Designing a minibinder against an Oleiagrimonas soli protein

The target is the beta-lactamase hydrolase-like protein phosphatase-like domain-containing protein from Oleiagrimonas soli.

Target sequence: MAVLWPFGAMSASSPSLEDIAHLSQPAPHRMASGAIDAKDLSLLKQAGIGMVINLRTDRETPDFDEAAAVRDAGMAYRHLPIDGASGLTRAHVERLDVLLRQAGDTPTLVHCASSNRVGAMIALRAFWLQHRSAADALAEGRRWGLRSLEPIVREHLGLPVEAPHRDAP

Starting minibinder, 64 residues: QLEGMTPSEKRWYFAYQAVEEKRRQPKTGENRERIFRKYRERIEAVGPDDADDAIAALALLLSR

Every structure and outcome here is a computed prediction, judged at the binding interface, and none is a measurement.

We begin with A56V, in the binder's third helix. The starting design cannot be placed reliably on the target, so A56 has no known partners. Give me a call on A56V: keep, cut, or indifferent?

Prediction: Cut; computed binding worsens. The mutant's placement is also uncertain, so contacts cannot tell us why. The starting sequence remains our working design.

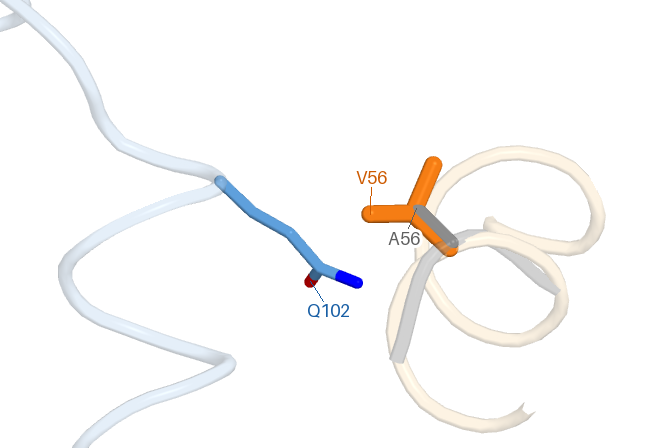
A56V near target Q102, with the old binder laid onto the new pose, the old side chain gray, the new one orange and the target blue. Dashes in these pictures mark polar contacts in a single prediction; the text goes by what most predictions agree on, which may be fewer bonds.

D50L exchanges an acidic residue in a binder loop, again without reliable contacts, for a hydrophobic one. Is predicted binding preserved in this mutant?

Prediction: No, it's reduced in the model. There is still no trustworthy arrangement to explain the loss, and D50 stays.

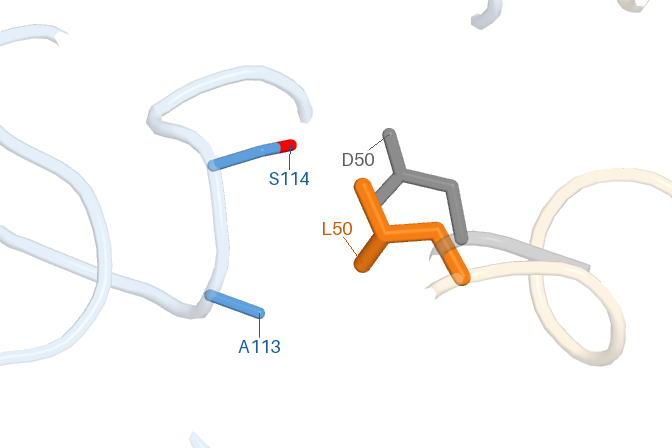
D50L near target A113 and S114, with the old binder laid onto the new pose.

Back at binder A56, whose partners are still unknown, A56S adds a hydroxyl. In the computational model, does it tighten or loosen the complex?

Prediction: It tightens the modelled complex greatly. The binder now has a defined seat, with S56 against target G84 and A85 and hydrogen-bonded to the backbone of A85. A small polar side chain probably suits this exposed backbone, offering a bond that the side chains of alanine and valine cannot make. A56S enters the working design.

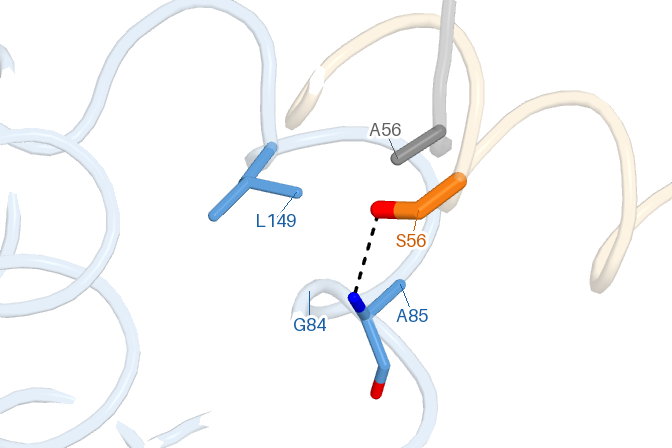
A56S with target G84, A85 and L149.

In the binder's first helix, S8 lies against target R147 and hydrogen-bonds to it. S8A removes the hydroxyl. Keep, cut, or indifferent?

Prediction: Indifferent; expected binding is about flat. Alanine still touches R147, although the hydrogen bond goes, as does the contact of binder Y13 with target A163. That bond apparently adds little. The working design retains S8.

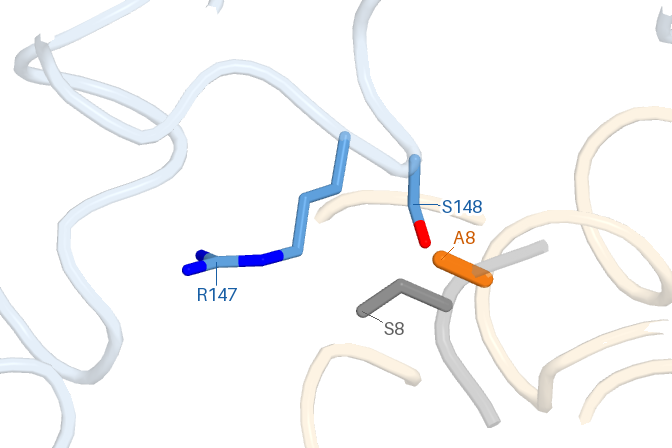
S8A with target R147 and S148.

Binder M5 sits in the opening loop and has no lasting contact with the target. Does the M5Y mutant preserve predicted binding?

Prediction: Preserved and improved, in the model. The tyrosine rests on target P164 and hydrogen-bonds to its backbone, while binder D50 loses a hydrogen bond to target S148. Aromatic rings pair well with proline, and this one plausibly gives the loop an anchor. We carry M5Y forward alongside A56S.

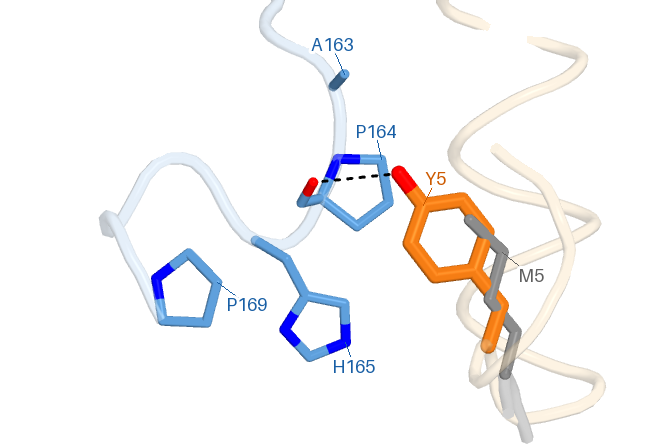
M5Y with target A163, P164, H165 and P169.

Target P164 also touches E9, in the binder's first helix. Does E9H, which puts an imidazole ring there, tighten or loosen the modelled complex?

Prediction: Neither; the modelled complex is about unchanged. Histidine keeps the P164 contact. Binder Y5 gains contact with target R166, and binder D50 switches a hydrogen bond from target S114 to S148. Position 9 seems not to need its negative charge, but with no clear gain we leave E9 in place.

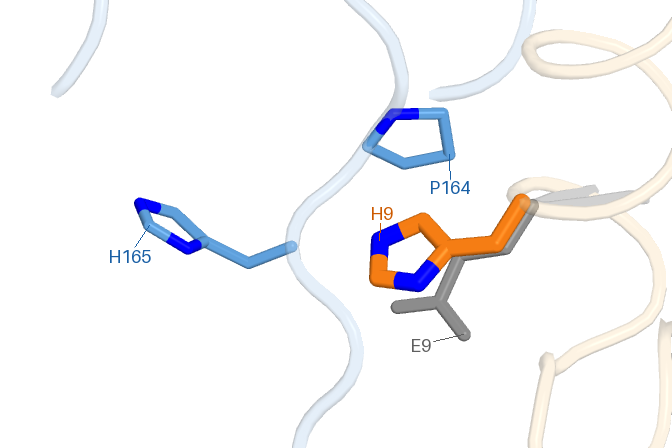
E9H with target P164 and H165.

D53, in the binder's third helix, forms a salt bridge with target R117, hydrogen-bonds to N116, and lies against both of them and L149. What is your call on D53Y: keep, cut, or indifferent?

Prediction: Cut; computed binding worsens sharply. The tyrosine touches target E60, G84 and R117 and hydrogen-bonds to E60 and R117, but the salt bridge and the N116 bond are gone. Binder D49 loses its hydrogen bond to target H22, and binder D50 loses its contact with target N116 and its salt bridge with R147, though binder L60 reaches target S86. A bulky neutral ring probably disrupts a whole polar network. D53 stays.

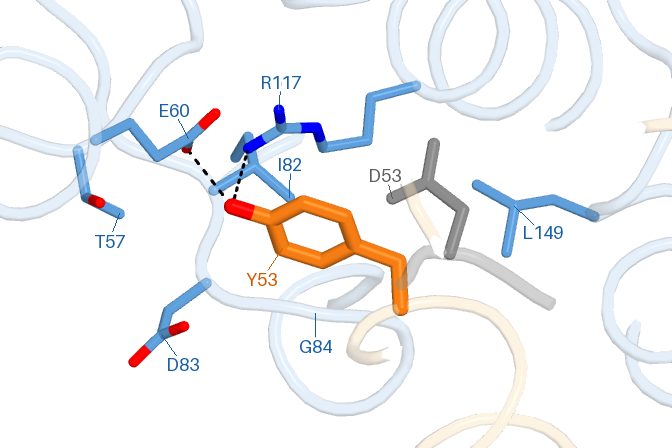
D53Y with nearby target residues including E60, G84, R117 and L149.

Y16, in the binder's first helix, lies along the target loop residues V161, E162 and A163. Is predicted binding preserved in the Y16R mutant?

Prediction: No, the model has it reduced. Arginine only grazes E162 and A163 and leaves V161. Binder Y5 and W12 gain contacts with target R166 and E162 respectively, and binder D50 bonds to the backbone of target S148, but these do not compensate. The ring's broad face likely matters more than a positive charge near E162, and we retain Y16.

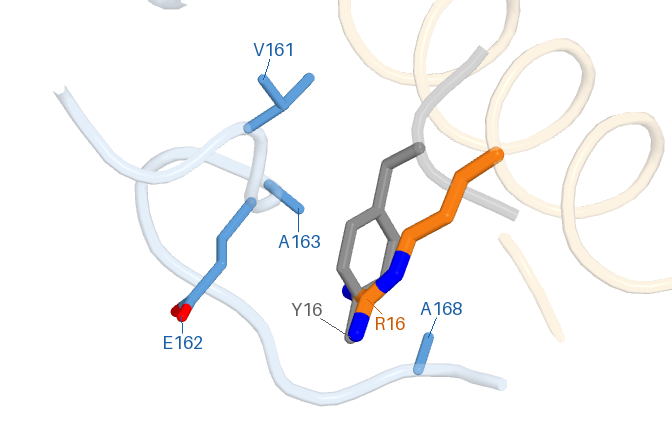
Y16R with target V161, E162, A163 and A168.

A54, in the binder's third helix, just brushes target S148. Does the larger side chain of A54L tighten or loosen the computed complex?

Prediction: It loosens the computed complex greatly. Leucine makes fuller contact with S148, and binder E9 gains a salt bridge with target R166. However, binder D49 loses its bond to target H22, and binder L60 shifts from target I152 to S86. The added bulk may push the helix out of its seat. The working design keeps A54.

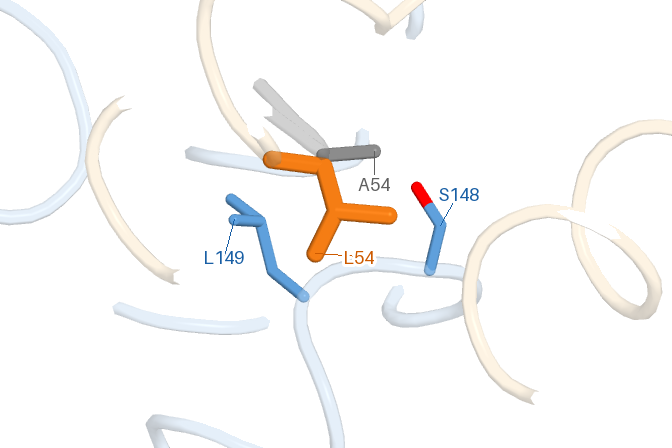
A54L with target S148 and L149.

A15, in the binder's first helix, rests against target P151. The replacement A15Q is longer and ends in an amide. Give me a call: keep, cut, or indifferent?

Prediction: Keep; expected binding improves. Glutamine holds the P151 contact and adds a hydrogen bond to the backbone of target S148, which is the likely source of the gain. The working design now carries M5Y, A15Q and A56S.

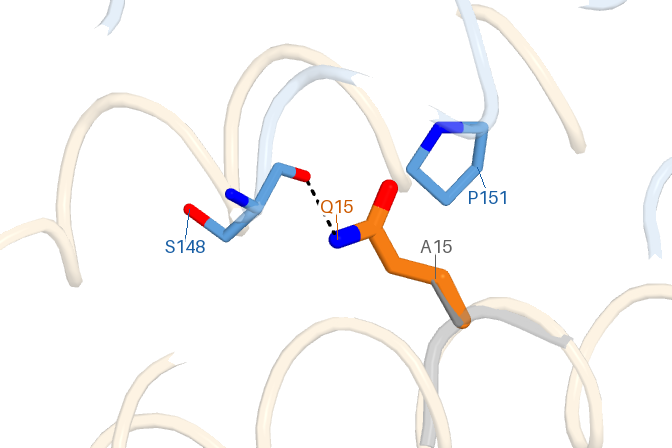
A15Q with target S148 and P151.

Q1, at the binder's amino terminus, has no consistent partner on the target. Is predicted binding preserved with Q1S?

Prediction: Yes, essentially preserved in the model. S1 hydrogen-bonds to target R166 through its own backbone, but a bond at a presumably mobile chain end may be worth little. We do not adopt the replacement.

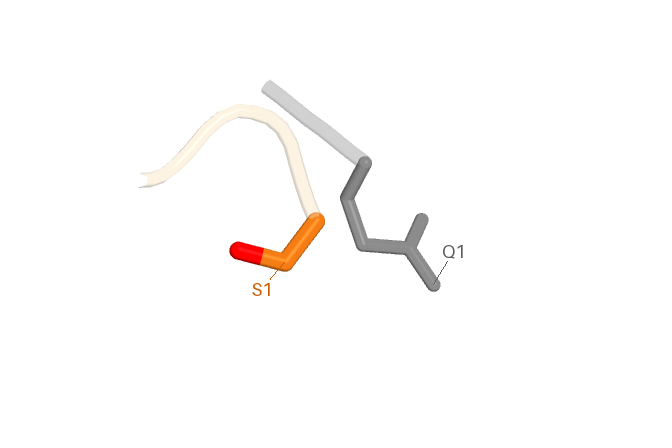
Q1S, with no target residue close enough to be drawn.

Binder E3, in the same loop, also makes no persistent contact. E3D shortens it and keeps its charge. In the model, does the complex tighten or loosen?

Prediction: Neither; the modelled complex is much the same. Aspartate finds no regular partner either, which probably explains the result. Elsewhere, binder D53 gains contact with target N116 and binder L61 loses contact with target P151. E3 stays.

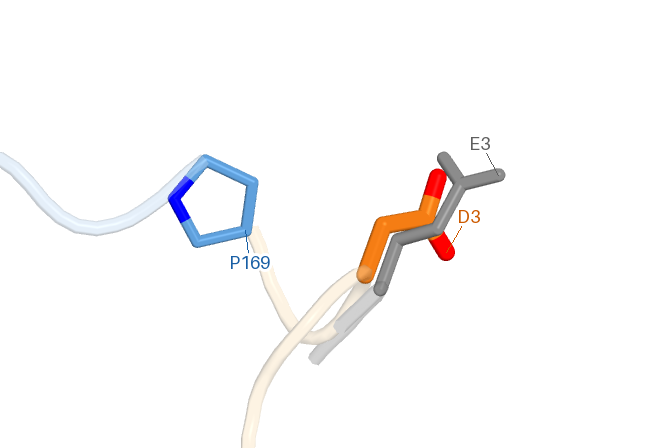
E3D with target P169.

In the current working design, the loop residue D50 touches target N116 and forms a salt bridge with target R147. Your call on D50V: keep, cut, or indifferent?

Prediction: Cut; computed binding worsens. Valine has no stable hold on the target, and binder D53 loses its hydrogen bond to N116. This arginine-bearing patch seems to favor an acid. The earlier leucine result agrees, although its structure is uncertain. We keep D50.

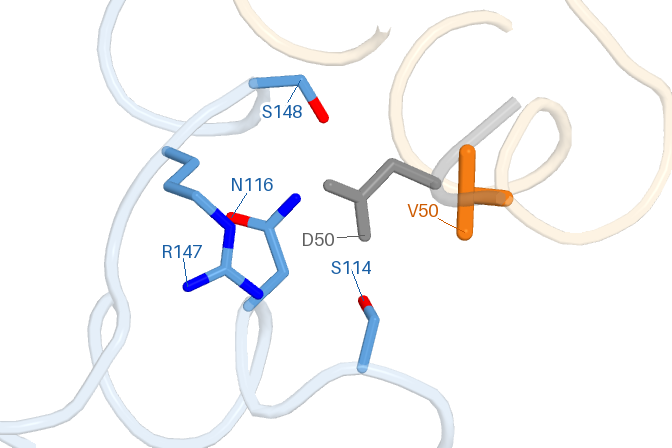
D50V with target S114, N116, R147 and S148.

Binder Q15 touches target P151 and bonds to the backbone of target S148. Q15L puts a nonpolar side chain of similar size there. Is predicted binding preserved?

Prediction: No, modelled binding is reduced. Leucine still meets P151 but cannot make the hydrogen bond. Binder S56 also loses packing against target A85, and binder L61 against target P151 and E155. Since alanine and leucine both touch P151 and both trail glutamine, the amide is probably what counts. Q15 remains.

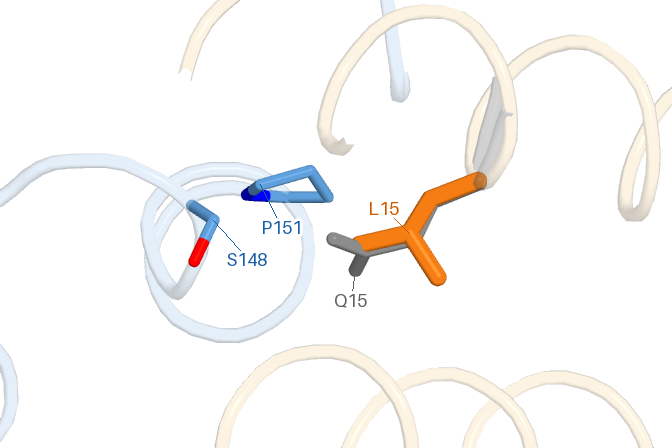
Q15L with target S148 and P151.

Return to binder Y16, lying along target V161, E162 and A163. Y16L keeps a hydrophobic side chain but removes the ring. Does it tighten or loosen the modelled complex?

Prediction: It loosens the modelled complex. Leucine reaches the same residues, yet binder Y5 loses packing against target P164, and binder Q15 against target P151. A hydrogen bond to target N116 also passes from binder D53 to D50. Together with the arginine result, this suggests that tyrosine's shape helps seat the first helix. We stay with Y16.

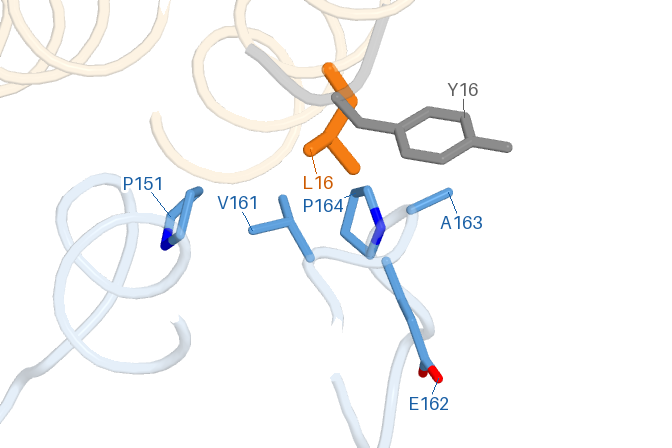
Y16L with target P151, V161, E162, A163 and P164.

V19, in the binder's first helix, makes only glancing contact with target V161. V19I adds a carbon. Keep, cut, or indifferent?

Prediction: Indifferent; expected binding is roughly level. Isoleucine settles against V161 while binder Y16 loses touch with it, so the gain and loss may cancel. The working design retains V19.

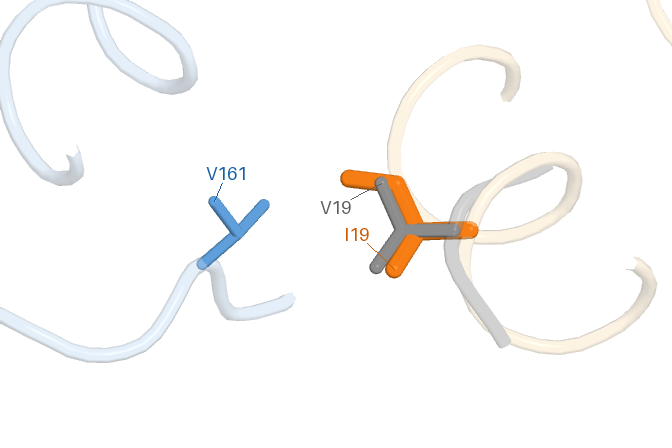
V19I with target V161.

The best design overall carries M5Y, A15Q and A56S. It is predicted to bind far better than the start, and its interface is modelled with confidence.

Final sequence: QLEGYTPSEKRWYFQYQAVEEKRRQPKTGENRERIFRKYRERIEAVGPDDADDAISALALLLSR

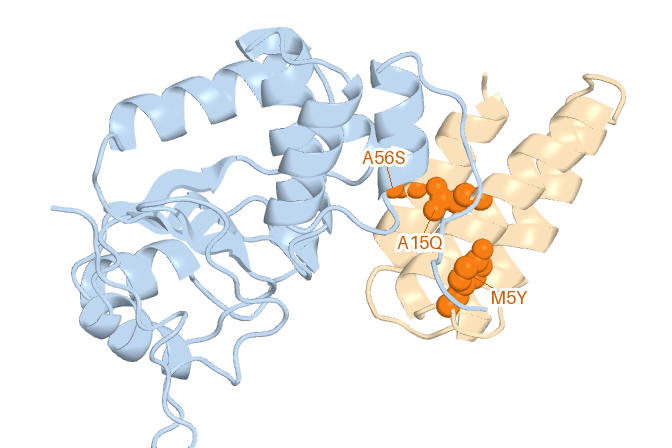
The whole final complex, with the target pale blue, the binder pale orange and the side chains that differ from the start as orange spheres.

So what does this target want from a binder? The predictions favor side chains that hydrogen-bond to its backbone: a small serine at binder position 56 for target A85, glutamine at 15 for target S148, and tyrosine at 5 for target P164. They also favor acids facing its arginines, with binder D50 paired to target R147 and binder D53 to target R117, while nearby binder D49 bonds to target H22.

Along the target loop from V161 to P164, the modelled interface is largely aromatic, built from binder Y5, W12, Y13 and Y16. Binder A57, L60 and L61 cover target I152, and binder R64 forms a salt bridge with target E155. Of these aromatic and carboxy-terminal residues, only positions 5 and 16 are tested by replacement. Binder positions 1, 3, 8, 9 and 19 tolerate the changes tried, without clear benefit.

The predictions argue against exchanging the acids at binder positions 50 and 53 for hydrophobic or aromatic residues, giving up the ring at 16 or the amide at 15, and placing valine at 56 or a bulky residue at 54. They favor a new contact most when the rest of the interface stays largely in place.